# Mutations in a minibinder against a Paenibacillus MpsC domain protein

The target was the Na+-translocating membrane potential-generating system MpsC domain-containing protein from Paenibacillus.

Target sequence: MCDSKMNKLIADICVLARSISKSTDGAIRIDVDYASHVDLFTVRVYKGQDTVSAIIWEDVYLDGVNKTVISDLTKIKNKIVEFLVAGEIDFTQLFVGSKGSKDMYFLIDRHHSIQKGKSGPK

Starting binder sequence: MSKEGRKLAESLKRDYEKTLEKELEKFKKFLKEEGVSEKDAEESVKKFKEQAKVAKKKFNERLDNVLRN

Predicted starting complex, target first:
Amino acid sequence: MCDSKMNKLIADICVLARSISKSTDGAIRIDVDYASHVDLFTVRVYKGQDTVSAIIWEDVYLDGVNKTVISDLTKIKNKIVEFLVAGEIDFTQLFVGSKGSKDMYFLIDRHHSIQKGKSGPK
Amino acid sequence: MSKEGRKLAESLKRDYEKTLEKELEKFKKFLKEEGVSEKDAEESVKKFKEQAKVAKKKFNERLDNVLRN
Repeated sequence: MCDSKMNKLIADICVLARSISKSTDGAIRIDVDYASHVDLFTVRVYKGQDTVSAIIWEDVYLDGVNKTVISDLTKIKNKIVEFLVAGEIDFTQLFVGSKGSKDMYFLIDRHHSIQKGKSGPK
Repeated sequence: MSKEGRKLAESLKRDYEKTLEKELEKFKKFLKEEGVSEKDAEESVKKFKEQAKVAKKKFNERLDNVLRN
């Protein structure tokens, strides 16, 4: 396992967090926490003023006991990027000429929820 | 360190672009599964690509602004 790859992923996530928070004026908030006494890296993503329901909430132990640390951090980075992409696409404006437009909105919304995964208990 | 900051920024820009491409493929698959006509699907894909171009530009500018110093 390469510690430099782990550190790069952590840096990527931190830069994403700072970049998005600054550029969206807090409309999307990405909180990163490192609890050094247990070597725990935590990422929480919130939308707007909703501090109760994180749409992404991941904990990753960085010590050598966690054999999946690179995979875990990679998934977190991918989830954040996927969330940011999804937030910039207005799916309601993508359909043309379908008599099932209302049903298409419903199916798109369901598809979007599945793509977010099972993040963040309250 | 601005040189290493530029490499990190370019890596993240690439990740964002790849994710947009993945979302487009998921969208195409969704349109096929729902039985959308080939012509309507092509128009919907075109609209997706137009929005993705704007989203990519916006993301890149935000990232560059944060990492400028």

All structures and binding outcomes described here were computed, and none was measured.

## Trial 1: Q51L

Q51L replaced a glutamine in binder helix 2 that lay against target D90 and hydrogen-bonded to its backbone. Judged against the starting design, the mutation conferred greatly diminished predicted binding. The variant could not be placed reliably on the target and was dropped. Leucine has no polar side-chain atoms, so loss of the hydrogen bond may have contributed.

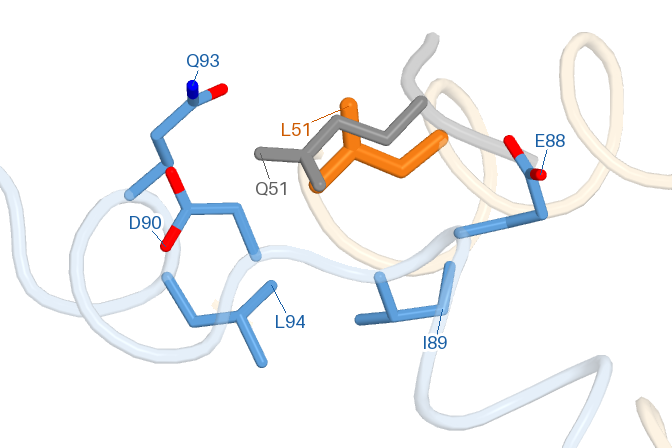
Q51L beside target E88, I89, D90, Q93 and L94, with the old side chain in gray, the new one in orange and target residues in blue. Dashes in these pictures mark polar contacts in a single prediction; some don't hold up in repeat predictions, and the text doesn't count them.

## Trial 2: L8I

L8I changed a leucine in binder helix 1 that rested on target A11 and V15. The computed verdict was greatly improved binding, and the variant became the best design so far. I8 kept the contact with target V15. Farther away, binder F27 gained a contact with target F91, while binder K47 lost one with target V96. The β-branched isoleucine may have seated the helix more favorably, although these contacts did not explain so large a gain.

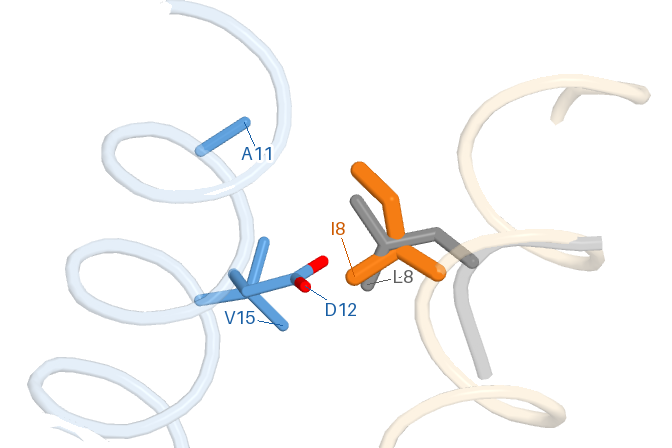
L8I with target A11, D12 and V15.

## Trial 3: E23S+F30Y

Both mutations fell in binder helix 1, where E23 touched target V85 and F30 lay among target F95, M104, L107 and I108. Predicted binding under E23S+F30Y was preserved, and the pair was not adopted. S23 only grazed target V85. Y30 stayed on target F95 and exchanged its other contacts for a hydrogen bond to the backbone of target D103. That bond may have offset the lost packing, or neither change may have mattered much.

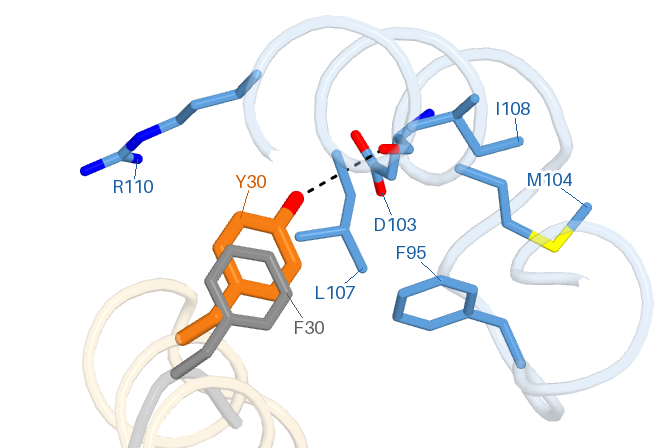
F30Y with target F95, D103, M104, L107 and I108.

## Trial 4: K26E+F48R

K26, in binder helix 1, had no lasting contact with the target, whereas F48, in helix 2, pressed against target I89 and L94. The K26E+F48R variant was predicted to bind far less avidly than the best design so far. It had no dependable binding geometry and was discarded. A charged arginine on a hydrophobic patch was the likelier cause, but the mutations were not tested separately.

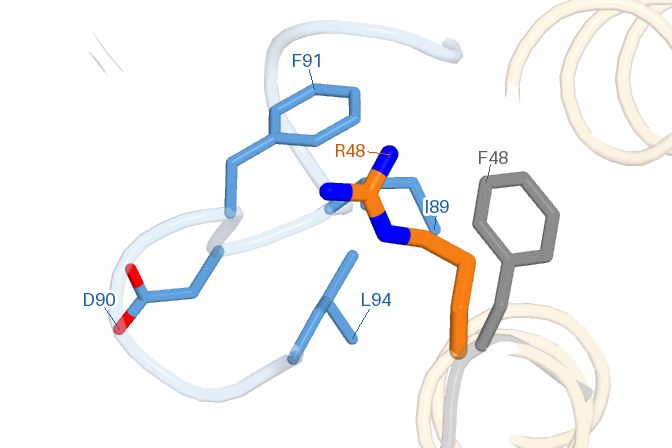
F48R, superimposed on the earlier design's pose, with target I89, D90, F91 and L94.

## Trial 5: K7E+V66T

K7, in binder helix 1, made no consistent target contact, and V66, near the end of helix 2, sat against target R18 and S19. Relative to the best design so far, K7E+V66T conferred improved predicted binding, and both mutations were carried forward with L8I.

T66 retained the packing and added a hydrogen bond to target S19, while E7 remained off the interface. The backbone of binder R62 also bonded to target S19, and binder K47 regained target V96. Threonine offers a hydroxyl on a valine-like frame, which plausibly suited this polar site, although a contribution from K7E could not be excluded.

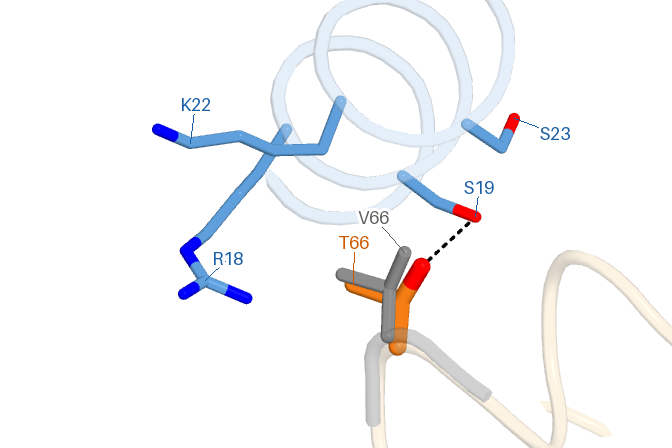
V66T with target R18, S19, K22 and S23.

## Trial 6: D40R+A55R

This trial put arginines into binder helix 2 at D40, which touched target V96, and A55, which touched target E88. The modelled verdict on D40R+A55R was sharply reduced binding, and the pair was rejected. No reliable complex emerged. Despite the nearby negative charge, arginine may have been too bulky for the space alanine occupied, though D40R could also have been responsible.

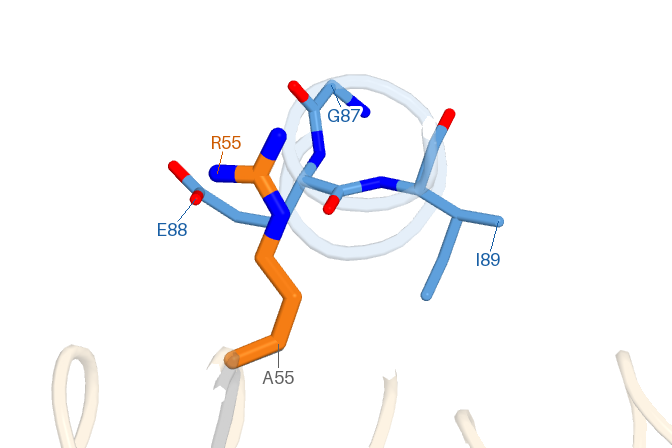
A55R, overlaid on the earlier design's pose, with target G87, E88 and I89.

## Trial 7: E43D

E43D shortened an acidic side chain in binder helix 2 that leaned on target V96. Computed binding was essentially preserved, and E43 was retained. D43 still reached target V96, and binder S44 gained a hydrogen bond to that residue's backbone. With charge and contact conserved, the difference in length appeared to matter little.

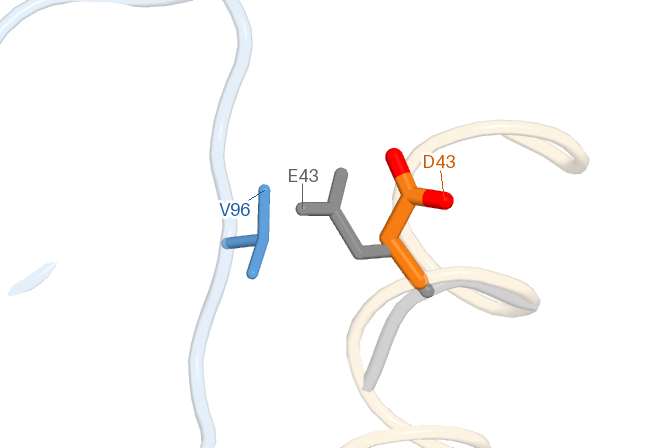
E43D with target V96.

## Trial 8: S11K

S11K replaced a serine in binder helix 1 that hydrogen-bonded to target K8. The variant was expected to bind about as well as the best design so far and was not kept. K11 lost the bond and came near the like charge of target K77. Binder L12 also lost its contact with target D12, and binder R62 its hydrogen bond to target S23. These apparently unfavorable changes did not explain the neutral result.

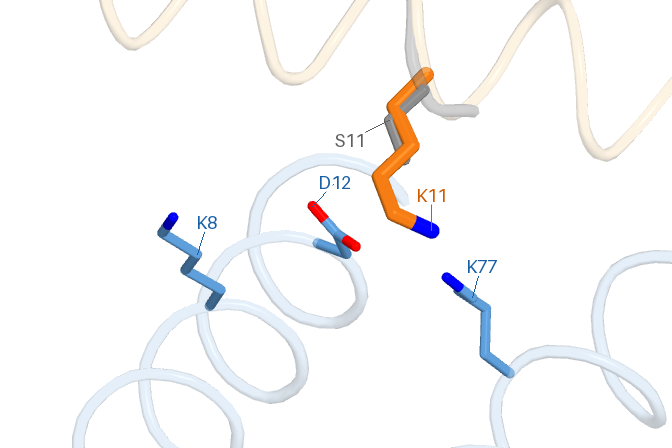
S11K with target K8, D12 and K77.

## Trial 9: Q51Y

Q51Y introduced an aromatic ring at binder Q51, which now touched target D90 and L94 and still bonded to the D90 backbone. Compared with the best design so far, it conferred diminished predicted binding and was set aside. Y51 spread across target I89, D90, Q93 and L94 without the hydrogen bond, and binder D40 reached target G97. Broader packing apparently did not replace the glutamine's polar interaction.

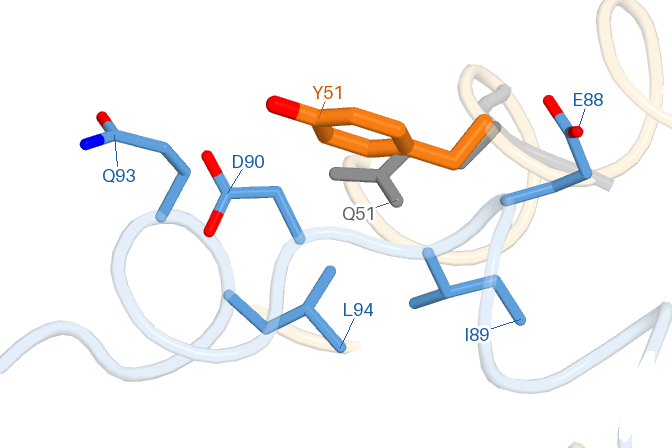
Q51Y with target I89, D90, Q93 and L94.

## Trial 10: Q51N

Q51N kept the amide with which binder Q51 bonded to the target D90 backbone, but on a side chain one carbon shorter. The predicted verdict was reduced binding, so glutamine stayed. N51 made no such bond and only brushed target I89 and L94. The amide probably needed the full length of glutamine to reach its partner.

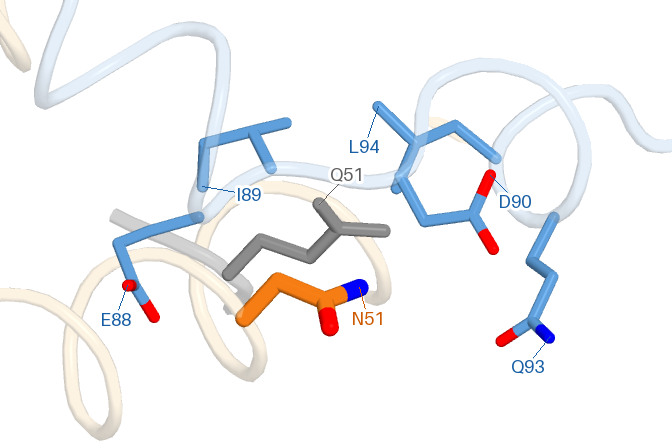
Q51N with target I89, D90, Q93 and L94.

## Trial 11: L12M+Q51E

L12, in binder helix 1, nestled against target D12, V15 and L16, while binder Q51 engaged target D90 and L94. Modelled binding under L12M+Q51E was severely impaired, and neither mutation was kept. M12 had the same partners as leucine, and E51 retained both the bond to the target D90 backbone and the contact with target L94. Binder Y16, however, lost target V81. A negative charge near target E88 and D90, a poorer fit of methionine, or both could have accounted for the decline.

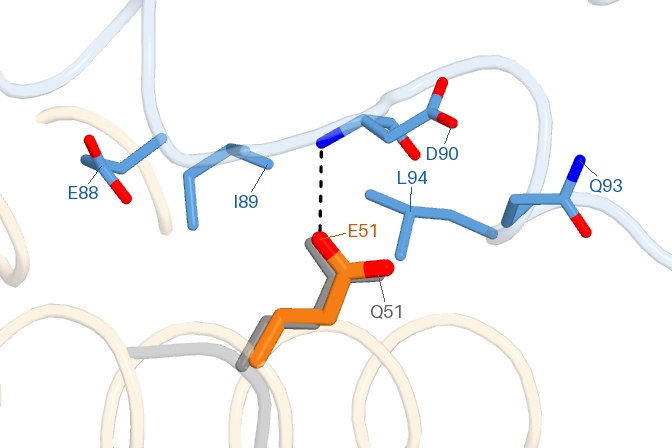
Q51E with target E88, I89, D90 and L94.

## Trial 12: F59E+T66E

In binder helix 2, F59 lay on target L16 and I20, and T66 touched target R18 and hydrogen-bonded to target S19. The F59E+T66E variant was predicted to bind much less avidly than the best design so far and was dropped. Its position on the target was uncertain. Burying a carboxylate in place of F59 would probably be costly, but that effect could not be separated from the loss of threonine.

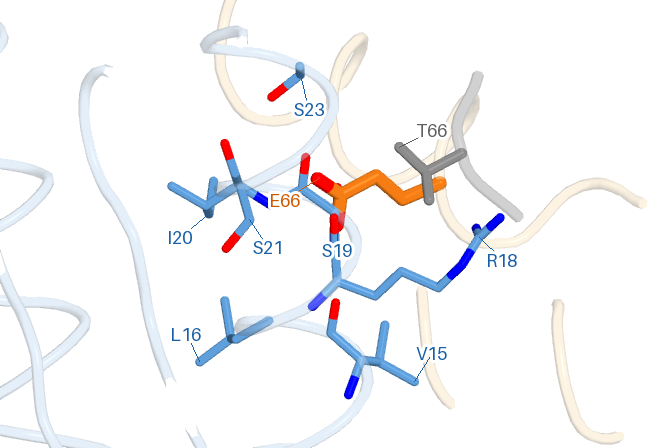
T66E, laid over the earlier design's pose, with target residues including L16, R18, S19 and I20.

## Trial 13: E17A

E17A removed a charge from a position in binder helix 1 that had no persistent target contact. Judged against the best design so far, it conferred no appreciable change in predicted binding and was not adopted. A17 likewise stayed clear of the target, consistent with a position that contributed little to the interface.

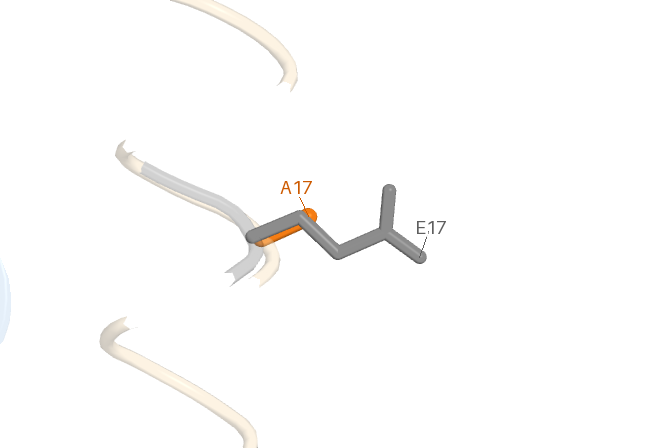
E17A, with no target residue near enough to be drawn.

## Trial 14: Q51R

Q51R placed a long, positive side chain where binder Q51 bonded to the target D90 backbone and touched target L94. The computed verdict was reduced binding, and the mutation was rejected. R51 bonded instead to the backbone of target I89 and lay against target I89, Q93 and L94. Binder L20, F30 and D40 gained contacts with target I89, M104 and G97, respectively. The relocated bond and added contacts seemingly did not compensate for the fit of glutamine.

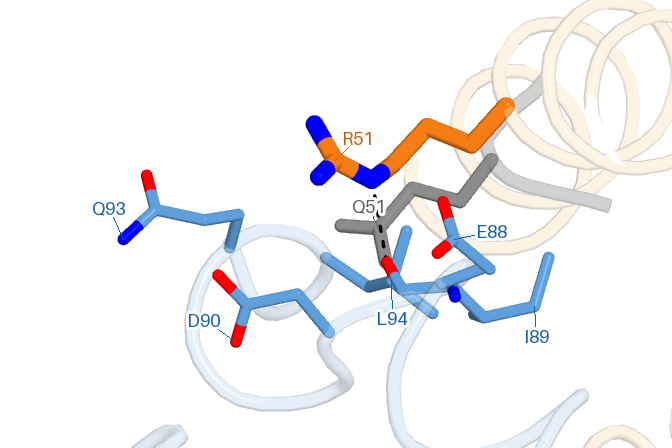
Q51R with target I89, D90, Q93 and L94.

## Trial 15: L63A

L63A truncated a leucine in binder helix 2 that made only glancing contact with target V15 and S19. Predicted binding was strongly impaired, and leucine was retained. A63 had no stable target contact, and the backbone of binder R62 lost its hydrogen bond to target S19. The direct contacts hardly explained a loss this large. L63 may have braced the binder's helices or supported neighboring interface residues.

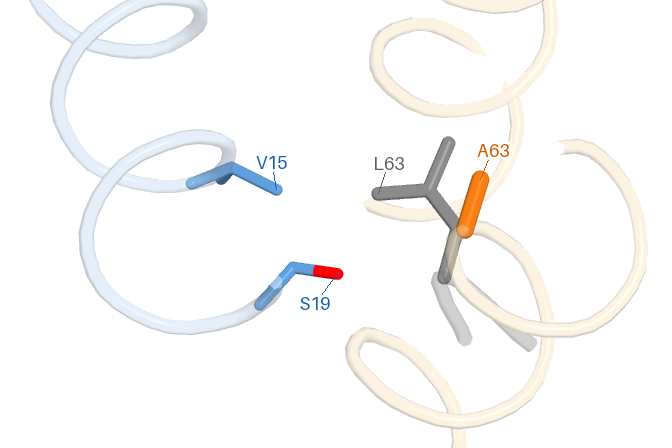
L63A with target V15 and S19.

## Trial 16: F30L

F30L removed a ring in binder helix 1 that by this stage contacted target F95, L107, R110, H111 and I114. The variant was expected to bind about as well as the best design so far, which remained unchanged. L30 settled against target M104, L107 and I108. This surface seemed able to accommodate hydrophobic side chains in more than one arrangement.

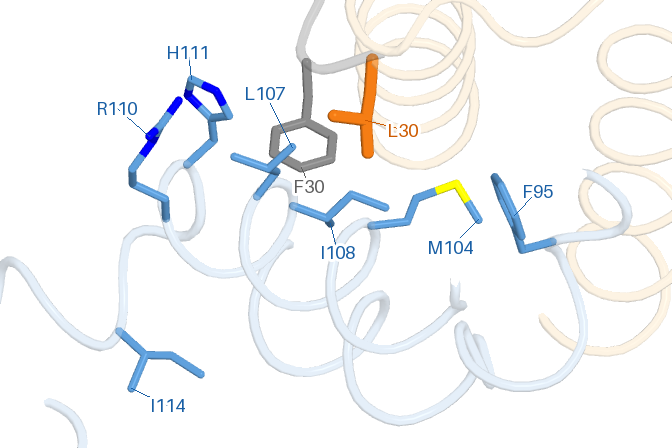
F30L with target F95, M104, L107, I108, R110, H111 and I114.

## Trial 17: R62N

R62N replaced an arginine in binder helix 2 that formed a salt bridge with target E88, touched and hydrogen-bonded to target S23, and bonded through its backbone to target S19. Against the best design so far, it conferred essentially no change in modelled binding and was not carried forward. N62 kept only the packing against target S23. The lost polar interactions may have been worth little because water competes for them.

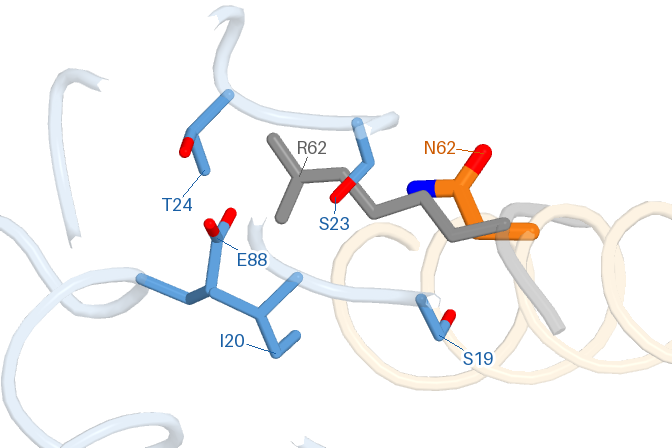
R62N with target S19, S23 and E88.

## Trial 18: L12E+E43D

Binder L12 contacted target D12, V15 and L16, and binder E43 contacted target V96. The predicted verdict on L12E+E43D was greatly reduced binding, and the pair was discarded. D43 kept its contact, but E12 lost the leucine's packing and sat near the negative charge of target D12. Binder Y16 and D40 also lost target V81 and V96, respectively. Because E43D alone had been neutral, L12E was the probable cause, presumably through charge repulsion and lost hydrophobic contact.

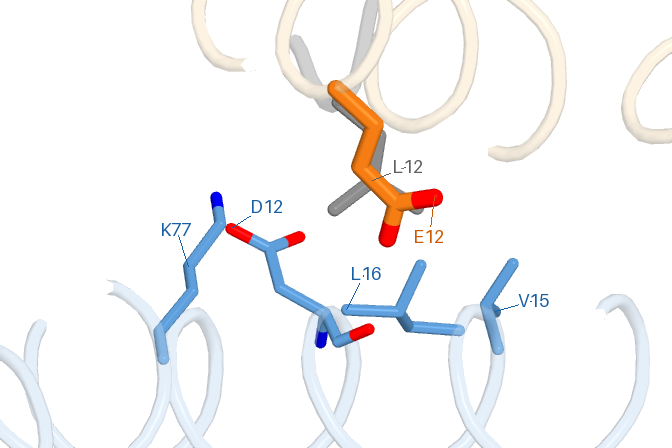
L12E with target D12, V15, L16 and K77.

## Trial 19: Q51E+R62E

Glutamates replaced binder Q51, which engaged target D90 and L94, and binder R62, which engaged target S19, S23 and E88. Computed binding under Q51E+R62E was impaired, and the pair was not kept. E51 still touched target L94 and bonded to the target D90 backbone. E62 held on to target S23 but lost the salt bridge and the bond to target S19. Added negative charge near target E88 and D90 was a plausible cause, although neither mutation was tested alone.

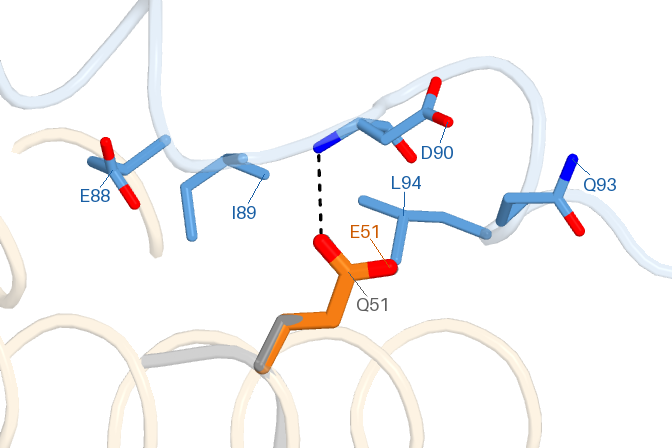
Q51E with target E88, I89, D90, Q93 and L94.

## The final design

The best design overall was K7E+L8I+V66T. It was predicted to bind far better than the starting design, and its interface was modelled with confidence.

Final binder sequence: MSKEGREIAESLKRDYEKTLEKELEKFKKFLKEEGVSEKDAEESVKKFKEQAKVAKKKFNERLDNTLRN

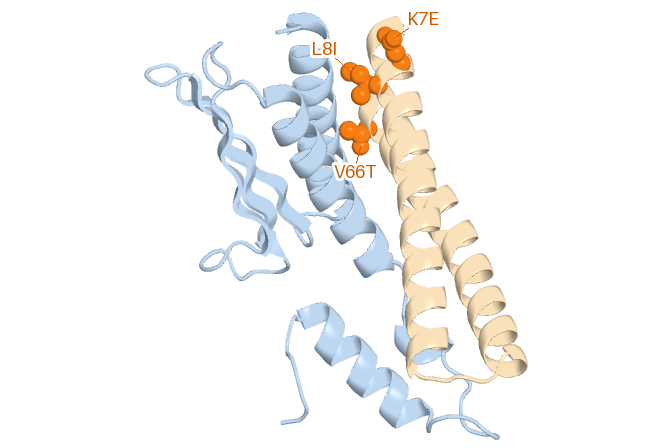
The final complex, with the target in pale blue, the binder in pale orange and the side chains changed by K7E+L8I+V66T as orange spheres.

## What the predictions favored

The predictions favored hydrophobic side chains against the target helix bearing V15, L16 and I20. Isoleucine at binder position 8 gave the only gain traceable to a single mutation, and binder L12, F59 and L63 lay along the same surface. L63 mattered despite its slight contact. Nearby, threonine at position 66 supplied a hydroxyl for target S19, although its benefit was seen only together with K7E.

Around target I89 to F95, the favored design used the aromatic rings of binder F27 and F48, a small residue at position 55, and glutamine at position 51. That neutral amide reached the target D90 backbone and outperformed leucine, tyrosine, asparagine and arginine. Binder positions 11, 17, 23, 30 and 43 tolerated the substitutions tried, as position 62 tolerated asparagine.

The predictions argued against replacing binder Q51, truncating L63 or placing an acid at position 12. On the weaker evidence of paired mutations, they also disfavored charges in place of binder F48 or F59, bulk at position 55, and extra acidic residues facing target E88 and D90.